User: The target is a type II toxin-antitoxin system RelE/ParE family toxin from Hyphobacterium.

Target sequence: MPRFRLSREAASDIEAIAHYTVEQWGDAQAIAYIDGLRATCEQIANHPELGVLIDGFEGKVRRFRSGHHVLHYRVRDGVMEIIAFRHKRSRKA

Starting nanobody, numbered sequentially: QVQLQESGGGLVQPGGSLRLSCAASGTISRDSVIGWYRQAPGKERELVASIILENFKIYAESVEGRFTISRDNVKNTLYLQMNSLKPEDTAMYYCRDRNSDSWGQGTQVTVSS

Structure prediction before any mutation:
Amino acid sequence: MPRFRLSREAASDIEAIAHYTVEQWGDAQAIAYIDGLRATCEQIANHPELGVLIDGFEGKVRRFRSGHHVLHYRVRDGVMEIIAFRHKRSRKA
Amino acid sequence: QVQLQESGGGLVQPGGSLRLSCAASGTISRDSVIGWYRQAPGKERELVASIILENFKIYAESVEGRFTISRDNVKNTLYLQMNSLKPEDTAMYYCRDRNSDSWGQGTQVTVSS
């Protein structure tokens, strides 16, 4: 059973991040960075309360920082869902 | 430039299984973002599953637990194992390498009783 799932938007985000990080940092650093994002997804799936609750969203959305990105997520039907990966300097982070 | 060719589609009953293959003309590198997409008539093409770089696998919610993506780096082939197929899985399935922005020609999967 998966410990977390990605929304359609989050799946697109992580593909774009992978492409960008390969271009900017090369293969080895990009692989390490993406593995760090995956490990963070697993960490917050195990401990969903670690993220900061964002007021004003139905469904109790939380945010948690990993490197240069902020993960937006929620727990729905007992499953942690990653809603988006936002760059830390994005106005939507 | 990678050329991609899908195979393994067909007609199958609900609950059945199929395995799609995507043969690549060259080496699928460790920096690849390569995956499967599908498009049903009248709908937008959507992600089904992707392998991000070496080993980060992601799946659309609608297929998680039923589909498994894998690749064979010796054969330069990407696979999609599809189990517990449903009528809503009916679509043209495409292989895509995002790094080269290459698409295969597609293989039809039809799930019908």
């Amino acid at each position: 059973m998966p410990r977390f799932r990605l929304s359609r938007e989050a799946a697109s985000d992580i593909e774009a991040i992978a492409h960008y990080t390969v271009e900017q940092w090369g293969d080895a650093q990009a692989i390490a960075y993406i593995d760090g994002l995956r490990a963070t997804c697993e960490q917050i799936a195990n401990h969903p309360e670690l993220g900061v609750l964002i007021d004003g969203f139905e469904g109790k959305v939380r945010r948690f920082r990993s490197g240069h990105h902020v993960l937006h997520y929620r727990v729905r039907d007992g499953v942690m869902e990653i809603i988006a990966f936002r760059h830390k300097r994005s106005r939507k982070a | 430039q990678v050329q991609l060719q899908e195979s393994g589609g067909g007609l199958v009953q609900p609950g059945g299984s199929l395995r799609l293959s995507c043969a690549a003309s060259g080496t699928i590198s460790r920096d690849s973002v390569i995956g499967w997409y599908r498009q049903a008539p009248g709908k937008e093409r959507e992600l089904v599953a992707s392998i991000i770089l070496e080993n980060f696998k992601i799946y659309a919610e609608s297929v998680e637990g039923r589909f498994t993506i894998s690749r064979d780096n010796v054969k330069n082939t990407l696979y999609l194992q599809m189990n517990s197929l449903k009528p809503e899985d009916t679509a043209m399935y495409y292989c895509r390498d995002r790094n080269s922005d290459s698409w295969g020609q597609g293989t039809q999967v039809t799930v019908s009783s």

Reply: Every structure and outcome here comes from a computed prediction of the interface, not from a laboratory measurement.

User: What happens with Leu53Val and Ile58Thr in the binder's CDR2?

Reply: This candidate is predicted to bind more weakly, so the starting design remains the template, the best so far. Leu53 lies against target Ala18, Val22, Ala30, Ile31 and Ile34, and Ile58 against Leu6 and Ala11. Smaller side chains may cover these hydrophobic patches poorly, but the candidate has no reliable pose to inspect.

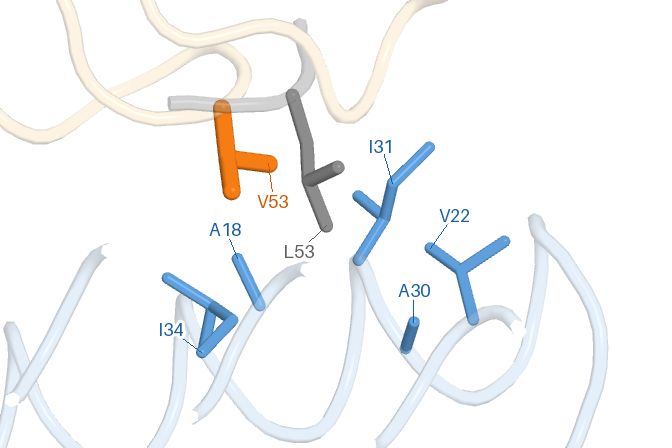
Leu53Val near target Ala18, Val22, Ala30, Ile31 and Ile34, with the old side chain gray, the new one orange and target residues blue. The close-ups each come from a single predicted structure, whose polar contacts are dashed; the description keeps to bonds found in a majority of the models.

User: What about Asn55Arg, Ile58Tyr and Arg98Tyr?

Reply: The candidate is superior by the score and becomes the template. Asn55 has no consistent partner, whereas Arg55 meets target Ile34 and forms a salt bridge with Asp35. Tyr58 extends its predecessor's contacts to target Ser7 and Arg8. In CDR3, Tyr98 touches target Glu15 but gives up the salt bridge. No single substitution can take the credit.

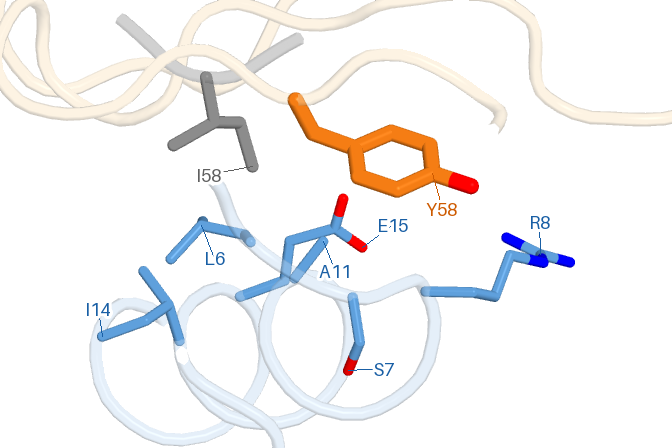
Ile58Tyr beside target Leu6, Ser7, Arg8 and Ala11.

User: And Asp31Leu in CDR1?

Reply: Predicted binding is much tighter, making this the template. Binder Asp31 sits near target Asp27, another negative charge. Leucine presumably relieves that repulsion while adding hydrophobic contact with target Val22 and Ile31.

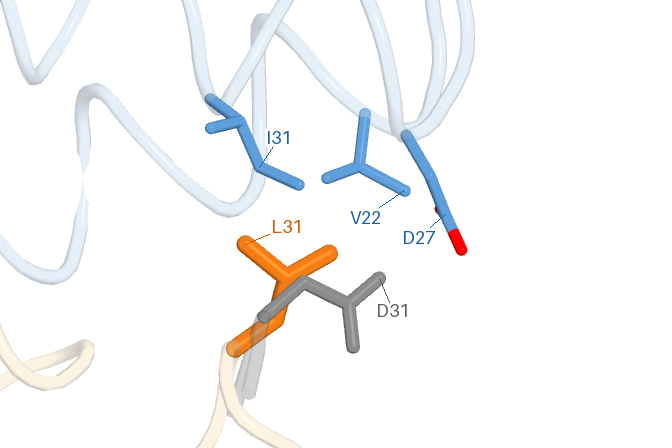
Asp31Leu with target Val22, Asp27 and Ile31.

User: How does Arg55Ala fare?

Reply: It is inferior by the score, so Arg55 stays. Alanine touches target Arg38 but loses the Asp35 salt bridge and the Ile34 contact, suggesting that arginine's charge and reach are useful.

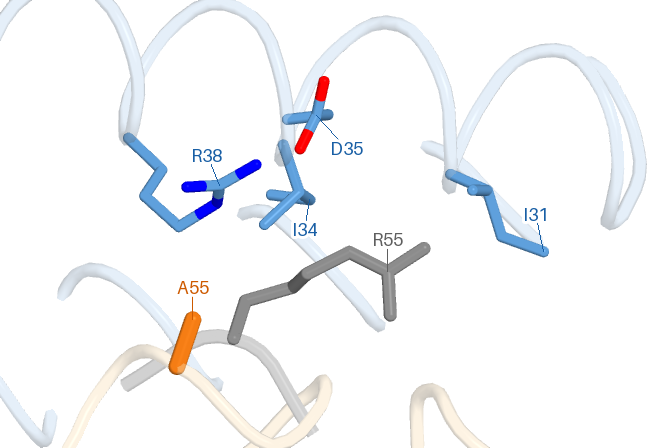
Arg55Ala near target Ile34, Asp35 and Arg38.

User: What does Tyr59Arg do in CDR2?

Reply: Predicted binding is about the same, and the template stands. Tyr59 has no lasting contact here. Arg59 makes a backbone hydrogen bond to target Arg5, which needs no particular side chain.

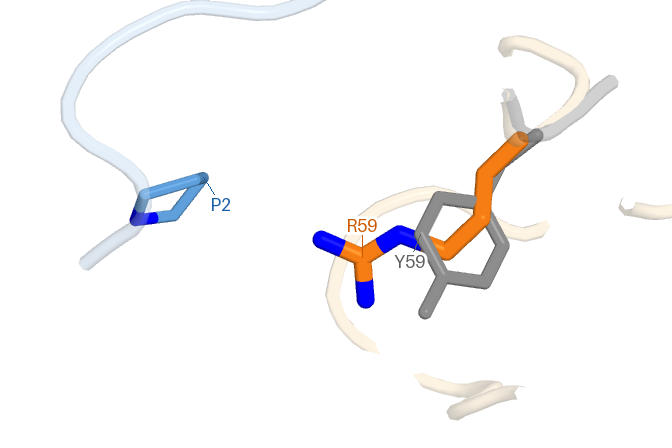
Tyr59Arg with target Pro2.

User: And Val33Thr in CDR1?

Reply: This candidate is predicted to bind more tightly and is carried forward. Both residues touch target Glu15, and binder Tyr58 regains a contact with target Leu6. Threonine's hydroxyl may suit a charged neighbor better, though no new hydrogen bond appears.

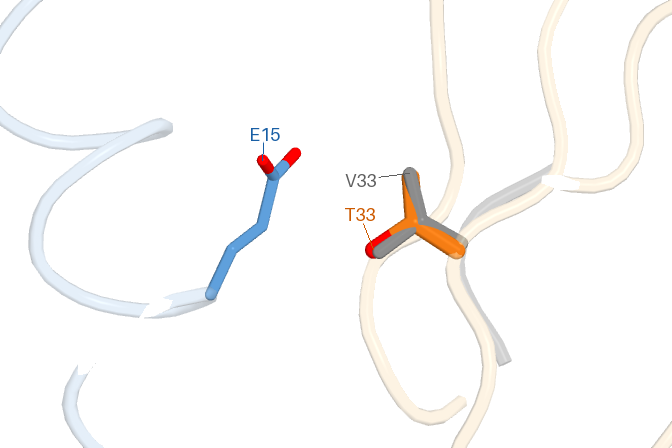
Val33Thr beside target Glu15.

User: What about Leu31Phe, Phe56Leu and Tyr59Arg together?

Reply: They are far inferior by the score and are dropped. Phe31 keeps leucine's contacts, and Arg59 lacks the backbone bond to target Arg5 that Tyr59 now makes. In CDR2, Phe56 nestles among target Phe4, Leu6, Ile14, Ile34, Leu37, Arg38 and Cys41, while Leu56 misses Leu6, Leu37 and Cys41. An underfilled pocket is a plausible cause, but it is not isolated.

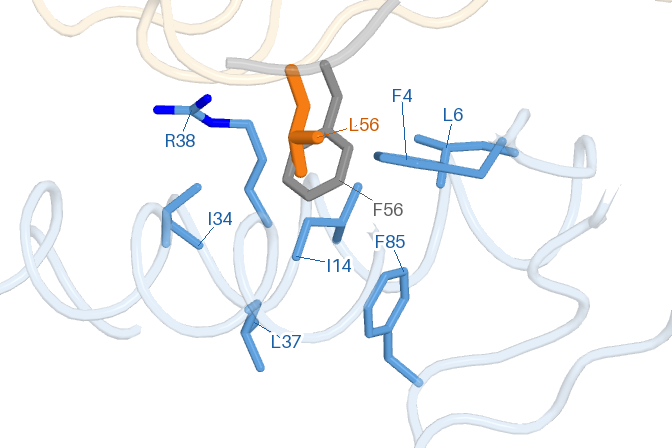
Phe56Leu among target Phe4, Leu6, Ile14, Ile34, Leu37 and Arg38.

User: And Leu31Gly, Phe56Val and Tyr58Phe?

Reply: Much weaker binding is predicted, and the template is unchanged. No dependable pose emerges, so any explanation is tentative. Glycine removes the side chain facing target Asp27 and Ile31, valine offers the pocket far less bulk, and Phe58 lacks tyrosine's hydroxyl.

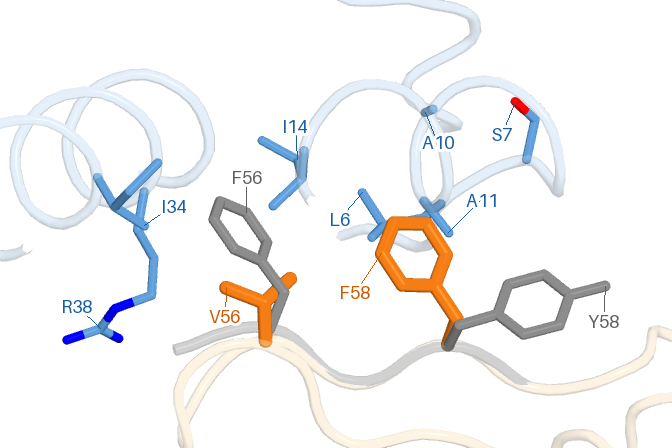
Phe56Val and Tyr58Phe laid onto the template's pose, near target Leu6, Ala11, Ile14 and Ile34.

User: How do Leu31Lys and Tyr98Lys compare?

Reply: By the score they are roughly level with the template, which stays. Lys31 forms a salt bridge with target Asp27 but loses target Ile31. Lys98 pairs with target Glu15, which Tyr98 no longer touches consistently. Gains and losses may cancel.

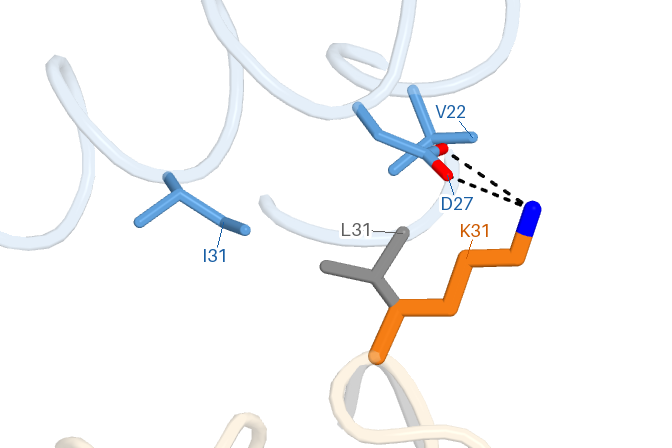
Leu31Lys near target Val22, Asp27 and Ile31.

User: What about Leu53Phe?

Reply: Predicted binding barely changes, so it is not adopted. In this template Leu53 touches only target Ala18, while the ring also reaches Val22, Ala30, Ile31 and Ile34. The contacts do not explain why wider coverage brings no gain.

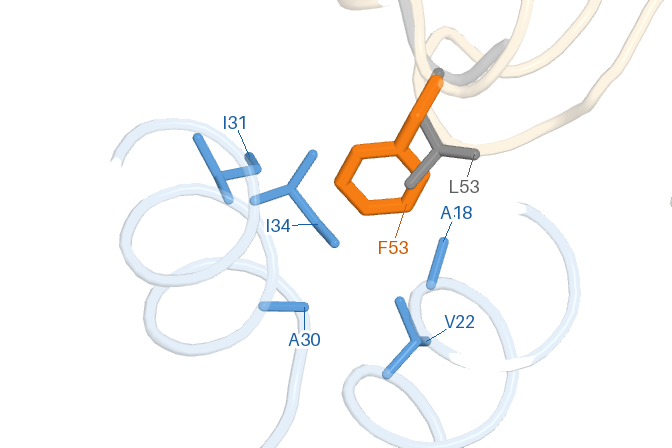
Leu53Phe against target Ala18, Val22, Ala30, Ile31 and Ile34.

User: And Tyr58Asp?

Reply: The candidate is predicted to bind far more weakly, so Tyr58 stays. Aspartate gains a salt bridge with target Arg8 but gives up the ring's contact along Leu6, Ser7, Arg8 and Ala11. Broad coverage seems to matter more here than charge pairing.

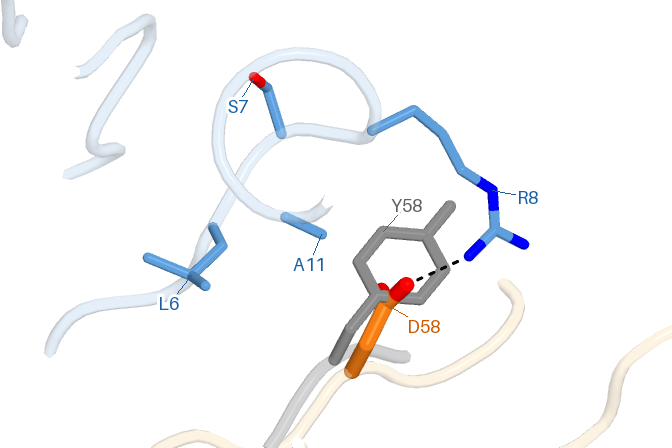
Tyr58Asp beside target Leu6, Ser7, Arg8 and Ala11.

User: What comes of Thr33Tyr, Ile52Arg and Tyr98Lys?

Reply: This combination is greatly inferior by the score and is set aside. Tyr33 still touches target Glu15, and Lys98 forms a salt bridge with it. In CDR2, Ile52 rests on target Ala11, Ile14 and Glu15, but Arg52 touches Ala18 instead. Binder Arg55 also ends up near the like-charged target Arg38. The larger residues may disturb the fit.

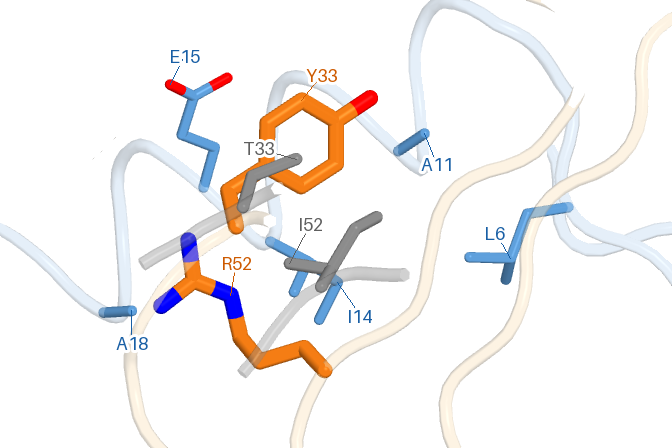
Ile52Arg and Thr33Tyr near target Ala11, Ile14, Glu15 and Ala18.

User: And Phe56Tyr?

Reply: Predicted binding is much weaker, so Phe56 is retained. Tyrosine hydrogen-bonds to the backbone of target Ile34 and Arg38, yet loses Leu37 and Cys41. The hydroxyl probably keeps the ring from seating well in this largely nonpolar pocket.

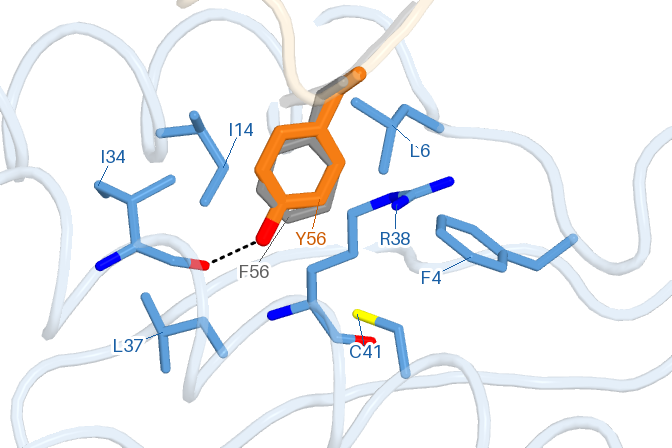
Phe56Tyr among target Phe4, Leu6, Ile34, Leu37, Arg38 and Cys41.

User: What about Ile52Ser with Tyr58Glu?

Reply: The pair is far inferior by the score, and the template holds. The pose is too uncertain to read. Both substitutions put polar groups in place of hydrophobic bulk around target Ala11, and the acid at binder position 58 echoes Tyr58Asp.

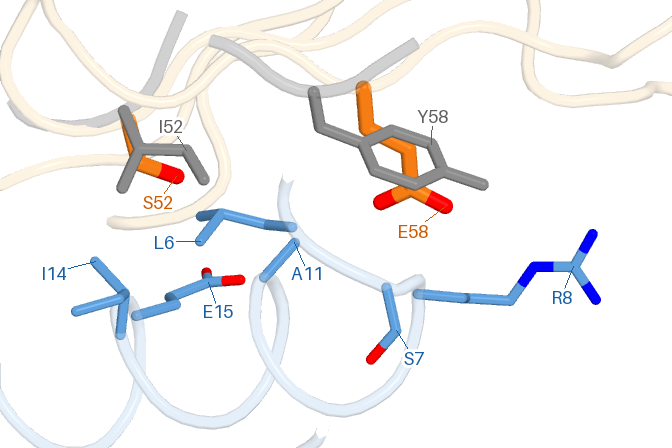
Tyr58Glu and Ile52Ser near target Arg8, Ala11, Ile14 and Glu15.

User: And Arg30Leu, Ile52Tyr and Tyr98Asn?

Reply: This candidate is predicted to bind much more weakly and is not kept. CDR1 position 30 only grazes target Ile31 either way. Tyr52 keeps isoleucine's partners, and Asn98 adds a hydrogen bond to target Glu15. These contacts leave the drop unexplained.

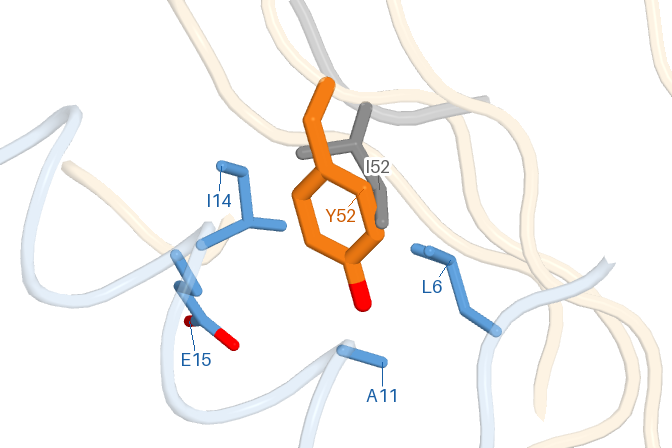
Ile52Tyr beside target Ala11, Ile14 and Glu15.

User: How does Leu53Phe fare with Tyr98Lys?

Reply: The pair is superior by the score and becomes the template. Phe53 again spreads from target Ala18 to Val22, Ala30, Ile31 and Ile34, and Lys98 supplies the Glu15 salt bridge that tyrosine cannot. Since Leu53Phe alone is neutral, the gain may come from lysine or from the combination.

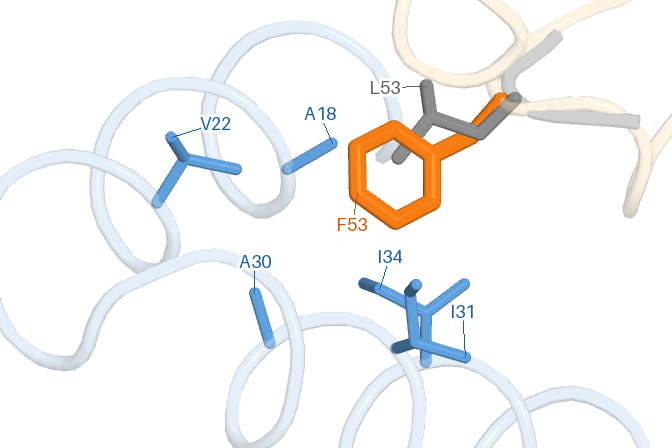
Leu53Phe with target Ala18, Val22, Ala30, Ile31 and Ile34.

User: And Leu31Phe?

Reply: Predicted binding is essentially unchanged, so Leu31 stays. Both side chains touch target Asp27 and Ile31. With Tyr59Arg also neutral alone, Phe56Leu is the likeliest cause of the earlier drop when all three are combined, although the templates differ.

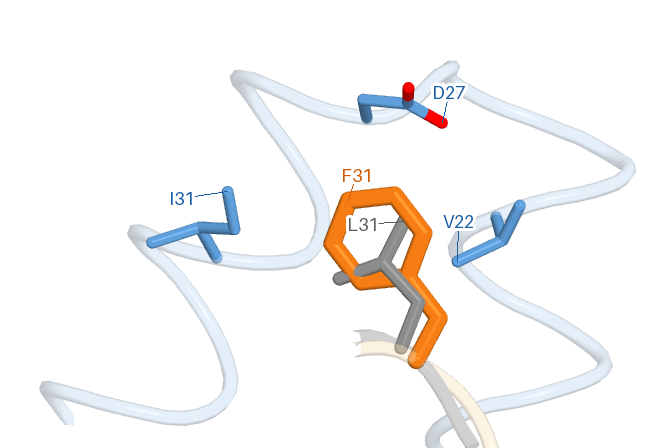
Leu31Phe near target Val22, Asp27 and Ile31.

User: Which design is best overall?

Reply: The candidate that adds Leu53Phe and Tyr98Lys is best, with a confidently modelled interface and much tighter predicted binding than the start. In all, it carries Asp31Leu, Val33Thr, Leu53Phe, Asn55Arg, Ile58Tyr and Arg98Lys.

Final sequence: QVQLQESGGGLVQPGGSLRLSCAASGTISRLSTIGWYRQAPGKERELVASIIFERFKYYAESVEGRFTISRDNVKNTLYLQMNSLKPEDTAMYYCRDKNSDSWGQGTQVTVSS

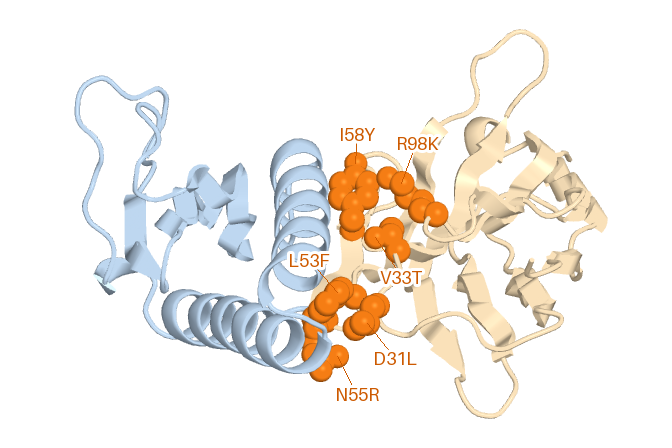
The final complex, with the target pale blue, the binder pale orange and side chains that differ from the start as orange spheres.

User: What does this target want from a binder?

Reply: The predictions favor a hydrophobic CDR2 core: Phe56 in the pocket lined by target Phe4, Leu6, Ile14, Leu37 and Cys41, Tyr58 along target Leu6 to Ala11, and Ile52 against target Ala11 and Ile14. Phenylalanine or leucine suits binder position 53, facing the patch around target Ala18.

Around that core, they favor pairing binder Arg55 with target Asp35, and placing Thr33 and probably Lys98 beside target Glu15. Binder position 31, near target Asp27, accepts leucine, phenylalanine and perhaps lysine.

They disfavor an acid at binder position 31 or 58, alanine at 55, and a hydroxyl or probably a smaller side chain at 56. Every candidate replacing Ile52 fares much worse, though always with other substitutions. A new salt bridge or hydrogen bond does not appear to repay lost hydrophobic contact in the core.